Designing a nanobody against a Halovibrio DUF2007 domain-containing protein

The site on this Halovibrio DUF2007 domain-containing protein poses a problem of mixed chemistry. It is mostly helical, with greasy side chains lying close to amides, hydroxyls and carboxylates. A binder has to cover the nonpolar patches while offering partners to any polar groups it cuts off from water.

Target sequence: MTQVVSATYNSTMQAVNAYDELISMDFPREKVFFDKDANVVKVIVPDPGQREAQEMLNRHEPVDVQITPYEE

Starting nanobody (VHH), 126 residues: QVQLQESGGGLVQAGGSLRLSCAASGGTSSIRLMAWFRQAPGKAREFAAGISVRLGVPDYEDSVKGRFTISRDNAKNTMYLQMNSLKPEDTAVYYCAANTYYRGSYYRSENYFSYWGKGTQVTVSS

Here is the predicted structure of the unmutated complex.
């Protein structure tokens, strides 16, 4: 089941680092979204990549994480 | 291996300005974060400013915010620190630092950075 993982960070640099890590680890750019004004990073991730994506987002210590089903 | 070389340090009177440069070479495509740290005599080395290489987003320690500007020229693999309104308490050895992988959220810690320059002295006289 494909999920949308949305992480909110306390600073722009934490969000930027999380975004850059995902891109650097070959997550598709069209599946990774960064809202600079809100310090939010979102990633659309199928089952095989979900633990890795959540681990990368959590490494940067988000203040909130929301996980919802992806609706195609 | 990433190698870092600082330049631009010197002696300046209080209220003056200096621009530091940090040229990066070797493995530069893997650099994720760059930062300036400074160490005053008898004190621990502390974070002054940092920059995300891919996105150019700066971060400043409170005591330098508004006076220092960090920037980077990606084509030259060179980071800059424009230091304005210098105070005697800015006197320190300034170090360029770089990291090629993420280790957590505490990117202002010197332990977050794997590569260091030799430092350049900045002296601000009264």
């Amino acid at each position: 089941m494909t999920q949308v993982v949305s992480a909110t960070y306390n600073s722009t640099m934490q969000a930027v680092n999380a975004y850059d890590e995902l891109i650097s680890m070959d997550f598709p750019r069209e599946k990774v979204f960064f809202d600079k004004d809100a310090n939010v990073v979102k990633v659309i991730v199928p089952d095989p990549g979900q633990r890795e994506a959540q681990e990368m987002l959590n490494r940067h210590e988000p203040v909130d994480v929301q996980i919802t089903p992806y609706e195609e | 291996q990433v190698q870092l070389q600082e330049s631009g340090g010197g002696l300046v009177q209080a209220g003056g300005s200096l621009r530091l440069s940090c040229a990066a070479s070797g493995g530069t495509s893997s650099i994720r974060l760059m930062a300036w740290f400074r160490q005053a005599p008898g004190k621990a080395r502390e974070f002054a400013a940092g920059i995300s290489v891919r996105l150019g987003v700066p971060d400043y320690e409170d005591s330098v915010k508004g006076r220092f500007t960090i920037s980077r020229d990606n084509a030259k693999n060179t980071m800059y620190l424009q230091m304005n309104s210098l105070k005697p308490e800015d006197t320190a050895v300034y170090y360029c630092a770089a990291n090629t992988y993420y280790r957590g959220s505490y990117y202002r810690s010197e332990n977050y950075f794997s590569y260091w320059g030799k430092g350049t002295q900045v002296t601000v006289s009264s």

Residues are numbered sequentially along each chain, not by an antibody scheme. The structures and binding effects described here, however plausible, are computed and have not been measured.

All three of the binder's CDR loops touch the target at the outset. Each variant carries one mutation and is compared with the current lead, which at first is the starting design.

1. Once Y102R is introduced, the nanobody is predicted to become a weaker binder. In CDR3, Y102 lies against the target's N17, D20, E21 and H60 and hydrogen-bonds to D20. Arginine might seem a natural partner for the two acids, but the variant cannot be placed reliably. Positive charge apparently does not replace a broad ring with a hydroxyl at its tip.

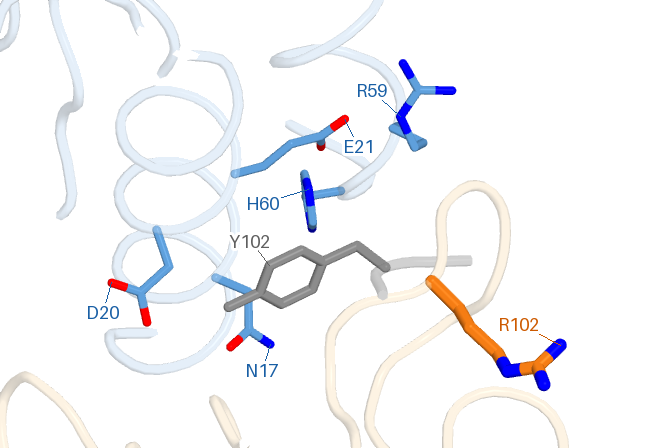
Y102R beside target N17, D20, E21, R59 and H60, with the old side chain gray, the new one orange and target residues blue. Each close-up shows one of several predicted models, with close polar atoms joined by dashes; the discussion ignores those that don't recur across predictions.

2. Variant R103Y shows decreased predicted affinity relative to the current lead. This CDR3 arginine has no consistent contact with the target, yet with tyrosine the binding geometry becomes uncertain. The contacts do not explain the loss, though an effect on loop shape is possible.

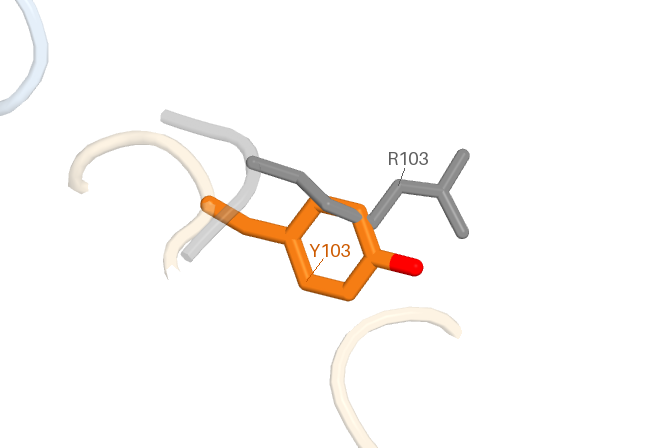
R103Y, with no target residue close enough to be drawn.

3. The R54Y mutation severely compromises predicted affinity. From CDR2, R54 forms a salt bridge with the target's D20, hydrogen-bonds to S24 and rests against D20 and I23, despite the like charge of target R29 nearby. Tyrosine yields no dependable model of the complex. Losing the charge pair and arginine's flexible reach probably outweighs any relief from repulsion.

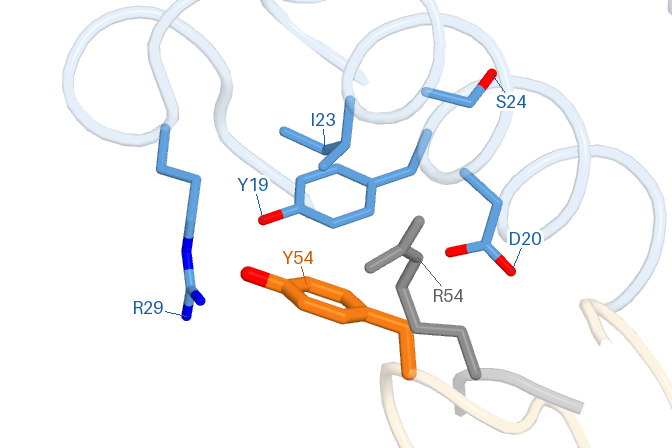
R54Y near target Y19, D20, I23, S24 and R29.

4. With R32Q introduced, the nanobody is expected to bind much more weakly. R32, in CDR1, hydrogen-bonds to the target's S24. Glutamine can also donate hydrogen bonds, but it is shorter and neutral, and the variant finds no convincing orientation. Reach may matter here, or positive charge near an acidic surface.

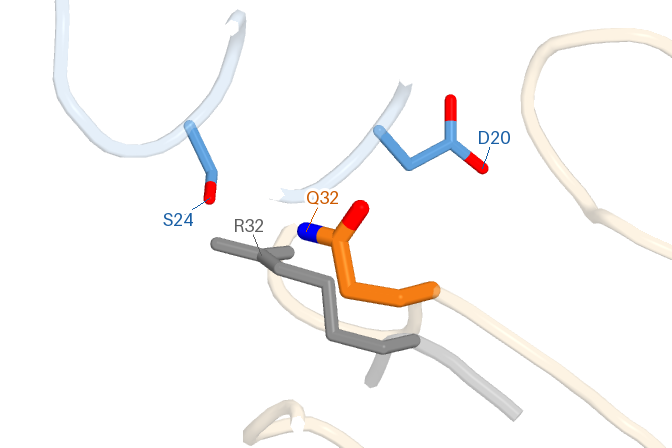
R32Q near target D20 and S24.

5. For variant Y102H, computed affinity falls below that of the current lead. Histidine keeps an aromatic ring in CDR3, but it is smaller and lacks the hydroxyl that tyrosine can offer the target's D20. Its placement is unresolved. Taken with the arginine result, this suggests that tyrosine's particular size and hydrogen bonding both count.

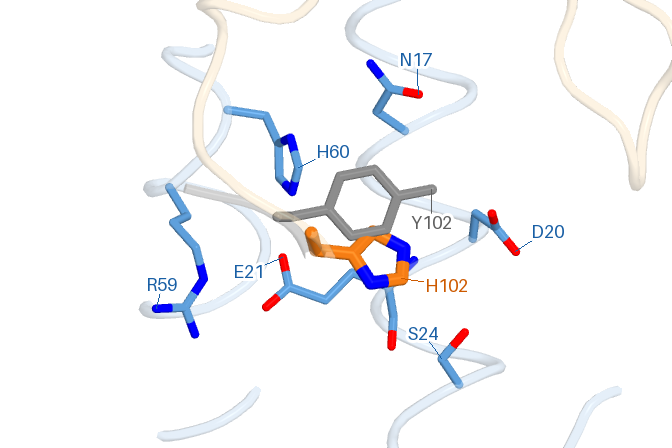
Y102H among target N17, D20, E21, S24, R59 and H60.

6. The V57S mutation sharply reduces predicted affinity. In CDR2, V57 sits against the target's V16, a simple pairing of nonpolar side chains. With serine, no trustworthy arrangement emerges. A small hydroxyl-bearing residue would cover V16 poorly and is costly to remove from water, which may explain the loss.

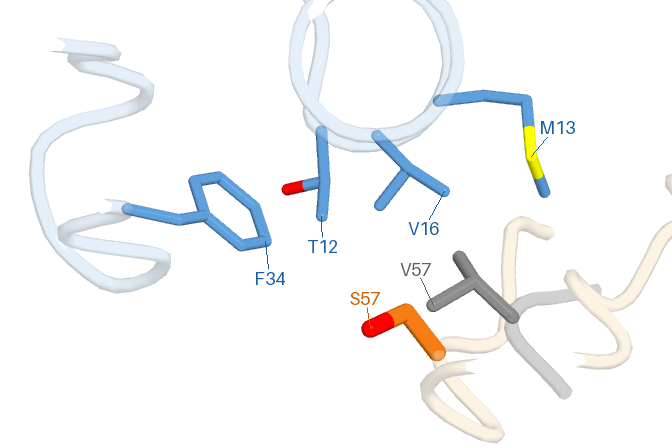
V57S near target T12, M13, V16 and F34.

7. Once R54T is in place, the modelled binder becomes far weaker. Threonine is short and uncharged, so it cannot reproduce this CDR2 arginine's salt bridge to target D20 and is unlikely to reach S24. The complex is again poorly defined. Since both a large and a small neutral replacement fare badly, bulk alone is an unlikely explanation.

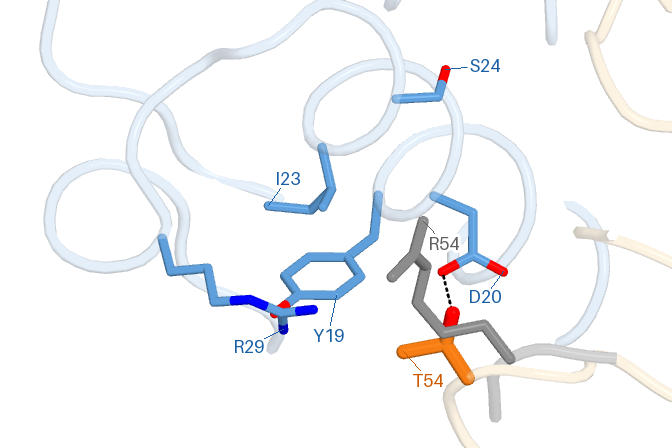
R54T near target Y19, D20, I23, S24 and R29.

8. Variant G104R has increased predicted affinity relative to the current lead. The CDR3 glycine only grazes the target's R59 and H60, whereas arginine lies along R59 and hydrogen-bonds to the backbone of N58. Two arginines can pack together despite their charges, and a backbone carbonyl is a good acceptor.

Elsewhere, binder Y107 gains contact with target Q14, binder L55 loses target F34, and binder S105 loses both its packing against H60 and its hydrogen bond to E61. The new contacts evidently outweigh these losses, and G104R is carried forward as the current lead.

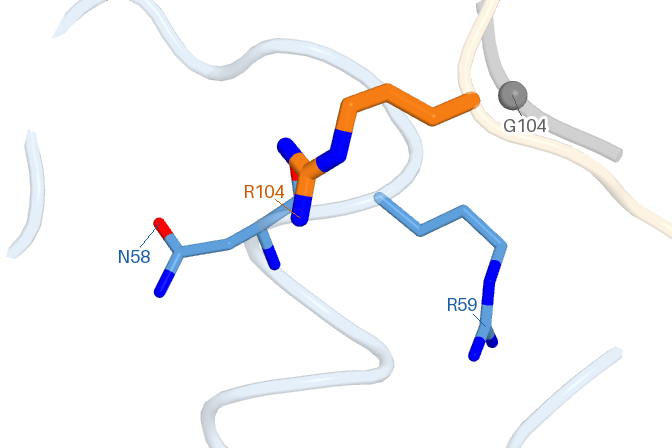
G104R beside target N58 and R59.

9. The Y106R mutation greatly compromises computed affinity. Y106, in CDR3, only brushes the target's E61. Arginine could in principle pair with that glutamate, but the prediction settles on no clear binding mode. So slight a contact does not account for the loss; the ring may instead support the loop.

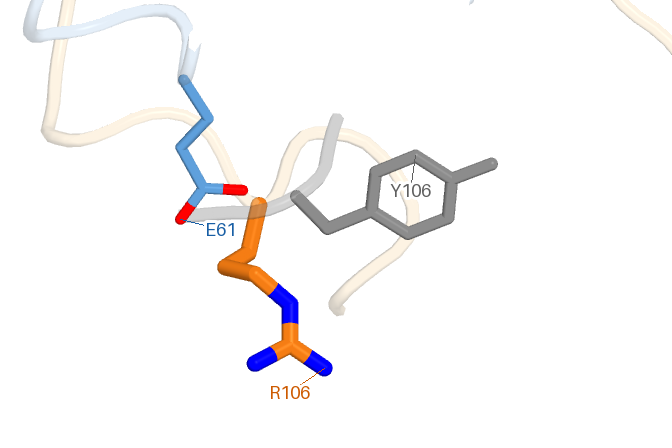
Y106R near target E61.

10. When Y112L is introduced, the nanobody is predicted to become a much weaker binder. This CDR3 tyrosine makes only marginal contact with the target's N17 and H60, and the leucine variant has no reliable docked structure. Leucine keeps hydrophobic bulk but gives up the flat ring and hydroxyl, either of which may matter beside these polar residues.

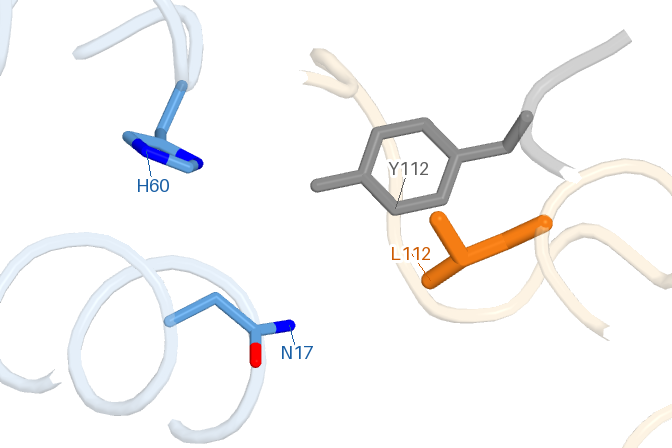
Y112L near target N17 and H60.

11. For variant D59P, predicted affinity drops far below that of the current lead. In the lead, the binder's D59 in CDR2 rests against target M13. With proline, the fit to the target is uncertain. Proline removes the carboxylate and also constrains the backbone, so this variant cannot separate the two effects.

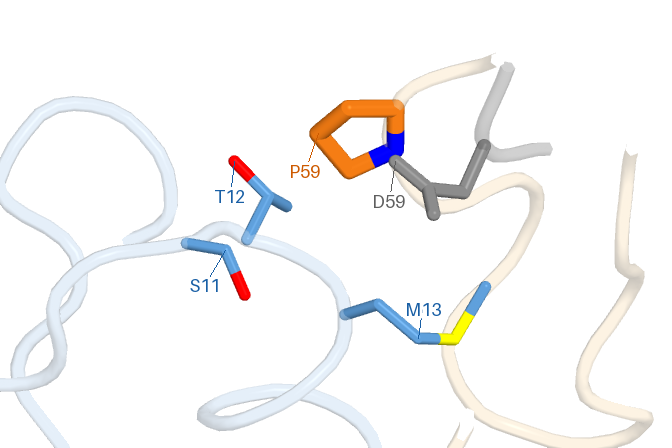
D59P, laid onto the earlier design's pose, near target S11, T12 and M13.

12. The G50W mutation is expected to cut affinity drastically. G50, in CDR2, is only just in contact with the target's M13. Tryptophan could offer methionine a large nonpolar face, yet no credible complex results. There is probably too little room for an indole where the lead has no side chain.

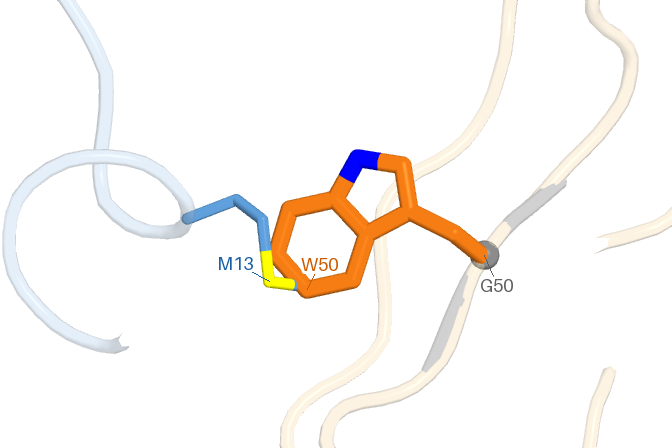
G50W, laid onto the earlier design's pose, near target M13.

13. Once D59I is introduced, predicted binding becomes far weaker. Isoleucine looks a better match than aspartate for the target's M13, but this CDR2 variant cannot be positioned with confidence either. Because it lacks proline's backbone ring, the shared result points toward a role for aspartate itself, which the M13 contact does not explain.

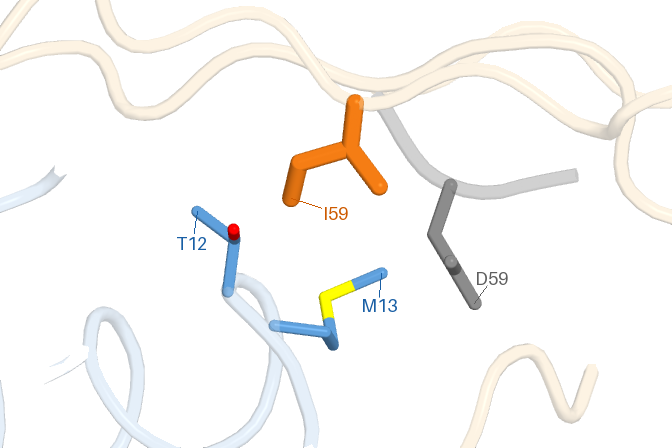
D59I near target T12 and M13.

14. Variant S105L roughly matches the current lead in predicted affinity. Since G104R, this CDR3 serine has only skimmed the target's R59 and E61, and leucine merely skims E61. The position seems to lie at the interface edge, where extra nonpolar bulk finds little to cover. The lead keeps serine.

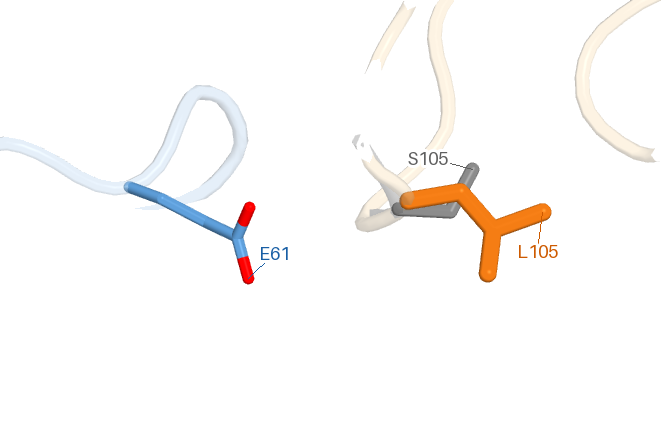
S105L near target E61.

15. The R54N mutation lowers predicted affinity. Asparagine at this CDR2 position still touches the target's D20 and hydrogen-bonds to it, and it removes the like charge near R29. However, the salt bridge and the bond to S24 are gone. Keeping a bond to D20 may be why the loss is milder than with tyrosine or threonine, although those were made in an earlier lead.

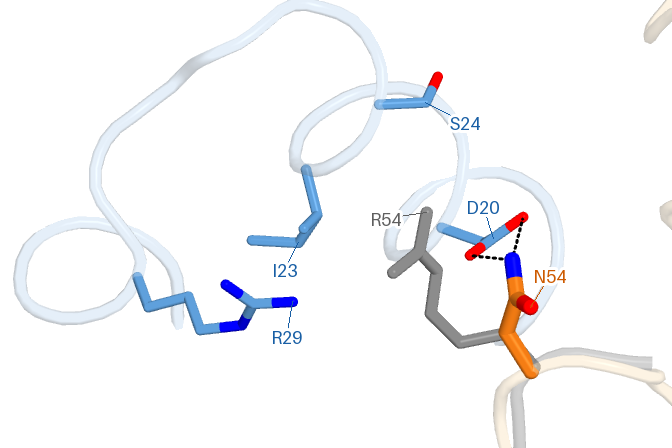
R54N near target D20, I23, S24 and R29.

16. With Y102H introduced again, now alongside G104R, the nanobody is predicted to bind far more weakly than the current lead. The CDR3 tyrosine still spans the target's N17, D20, E21 and H60, and histidine again leaves the complex ill defined. The added contacts at binder position 104 apparently cannot compensate for it.

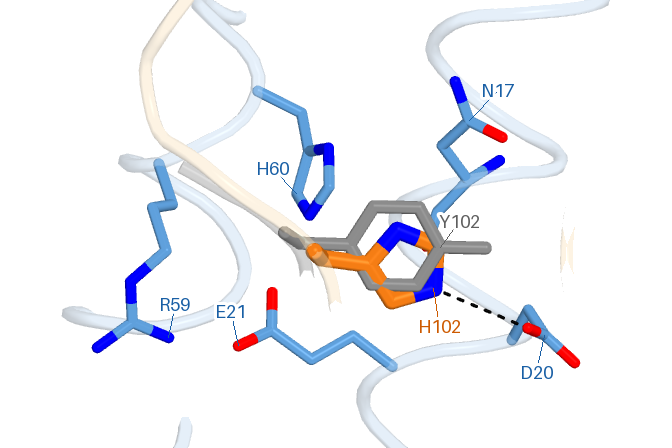
Y102H among target N17, D20, E21, R59 and H60.

17. Variant L33N shows greatly increased predicted affinity relative to the current lead. In CDR1, leucine lies against the target's M13, while asparagine hydrogen-bonds to N17. An amide can both donate and accept, making it a good partner for another amide.

Binder Y102 also gains a hydrogen bond to N17, and binder Y107 now packs against and hydrogen-bonds to target S11, while binder D59 loses its contact with M13. The gain probably reflects this wider polar network as well as the new side chain's own bond. L33N joins G104R in the current lead.

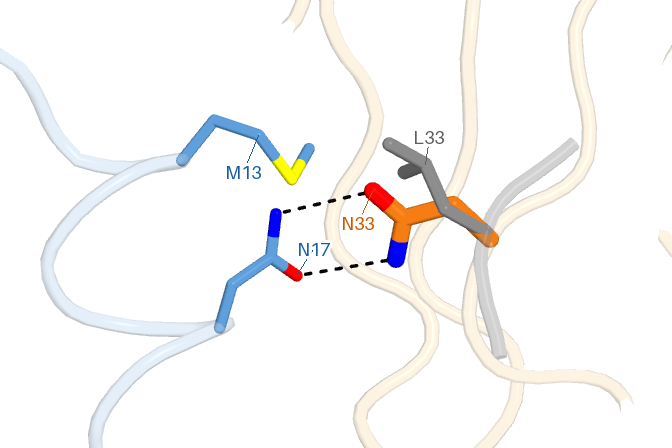
L33N beside target M13 and N17.

18. The Y107M mutation severely compromises predicted affinity. In the lead, this CDR3 tyrosine covers the target's S11, M13 and Q14 and hydrogen-bonds to S11. Methionine is nonpolar and flexible, with neither ring nor hydroxyl, and gives no well-determined complex. Losing the flat surface and its polar anchor together is the likely cause.

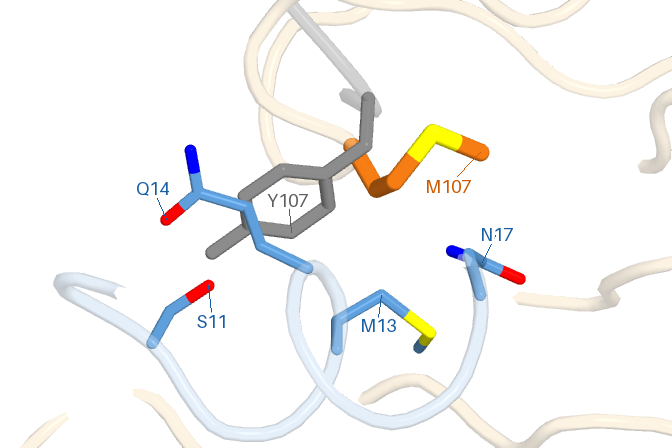
Y107M near target S11, M13, Q14 and N17.

The best design overall is L33N/G104R. It is predicted to bind far better than the starting nanobody, and its interface is modelled with confidence.

Final sequence: QVQLQESGGGLVQAGGSLRLSCAASGGTSSIRNMAWFRQAPGKAREFAAGISVRLGVPDYEDSVKGRFTISRDNAKNTMYLQMNSLKPEDTAVYYCAANTYYRRSYYRSENYFSYWGKGTQVTVSS

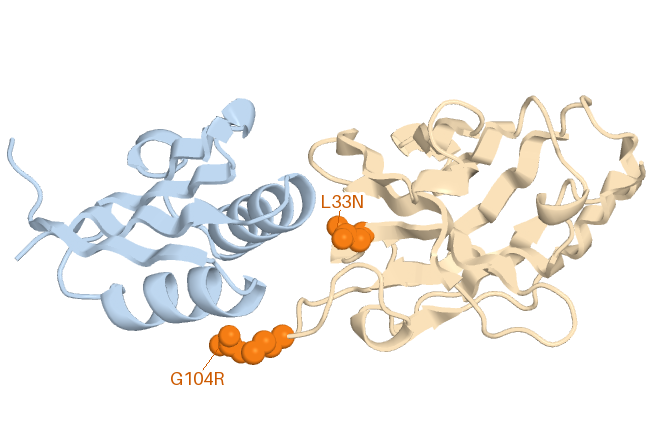
The final complex, with the target pale blue, the binder pale orange and the side chains that differ from the start as orange spheres.

The predictions favor a binder that surrounds the target's N17 and D20 with well-matched polar groups. Binder N33, Y102 and Y112 all hydrogen-bond to N17, while Y102 and R54 engage D20. That calls for a small amide at binder position 33, tyrosines at 102 and 112, and a long cation at 54 that also reaches S24. Toward the edges of the site, the models prefer arginine at 104 for the target's N58 backbone and R59, and tyrosine at 107 for S11, M13 and Q14. Nonpolar cover comes from binder V57 and L55 over target V16, with L55 also meeting Y19.

The predictions argue against replacing these tyrosines, neutralizing position 54, making 57 polar or putting a bulky ring at 50. They also favor keeping binder R32, D59, R103 and Y106, although none makes a firm contact in the final model. Of the positions varied, only 105 is indifferent to its substitution. Nearby chemistry alone is a poor guide: arginine beside an acid or a greasy residue beside methionine does not ensure better predicted binding, and both gains come with new hydrogen bonds to neutral groups on the target.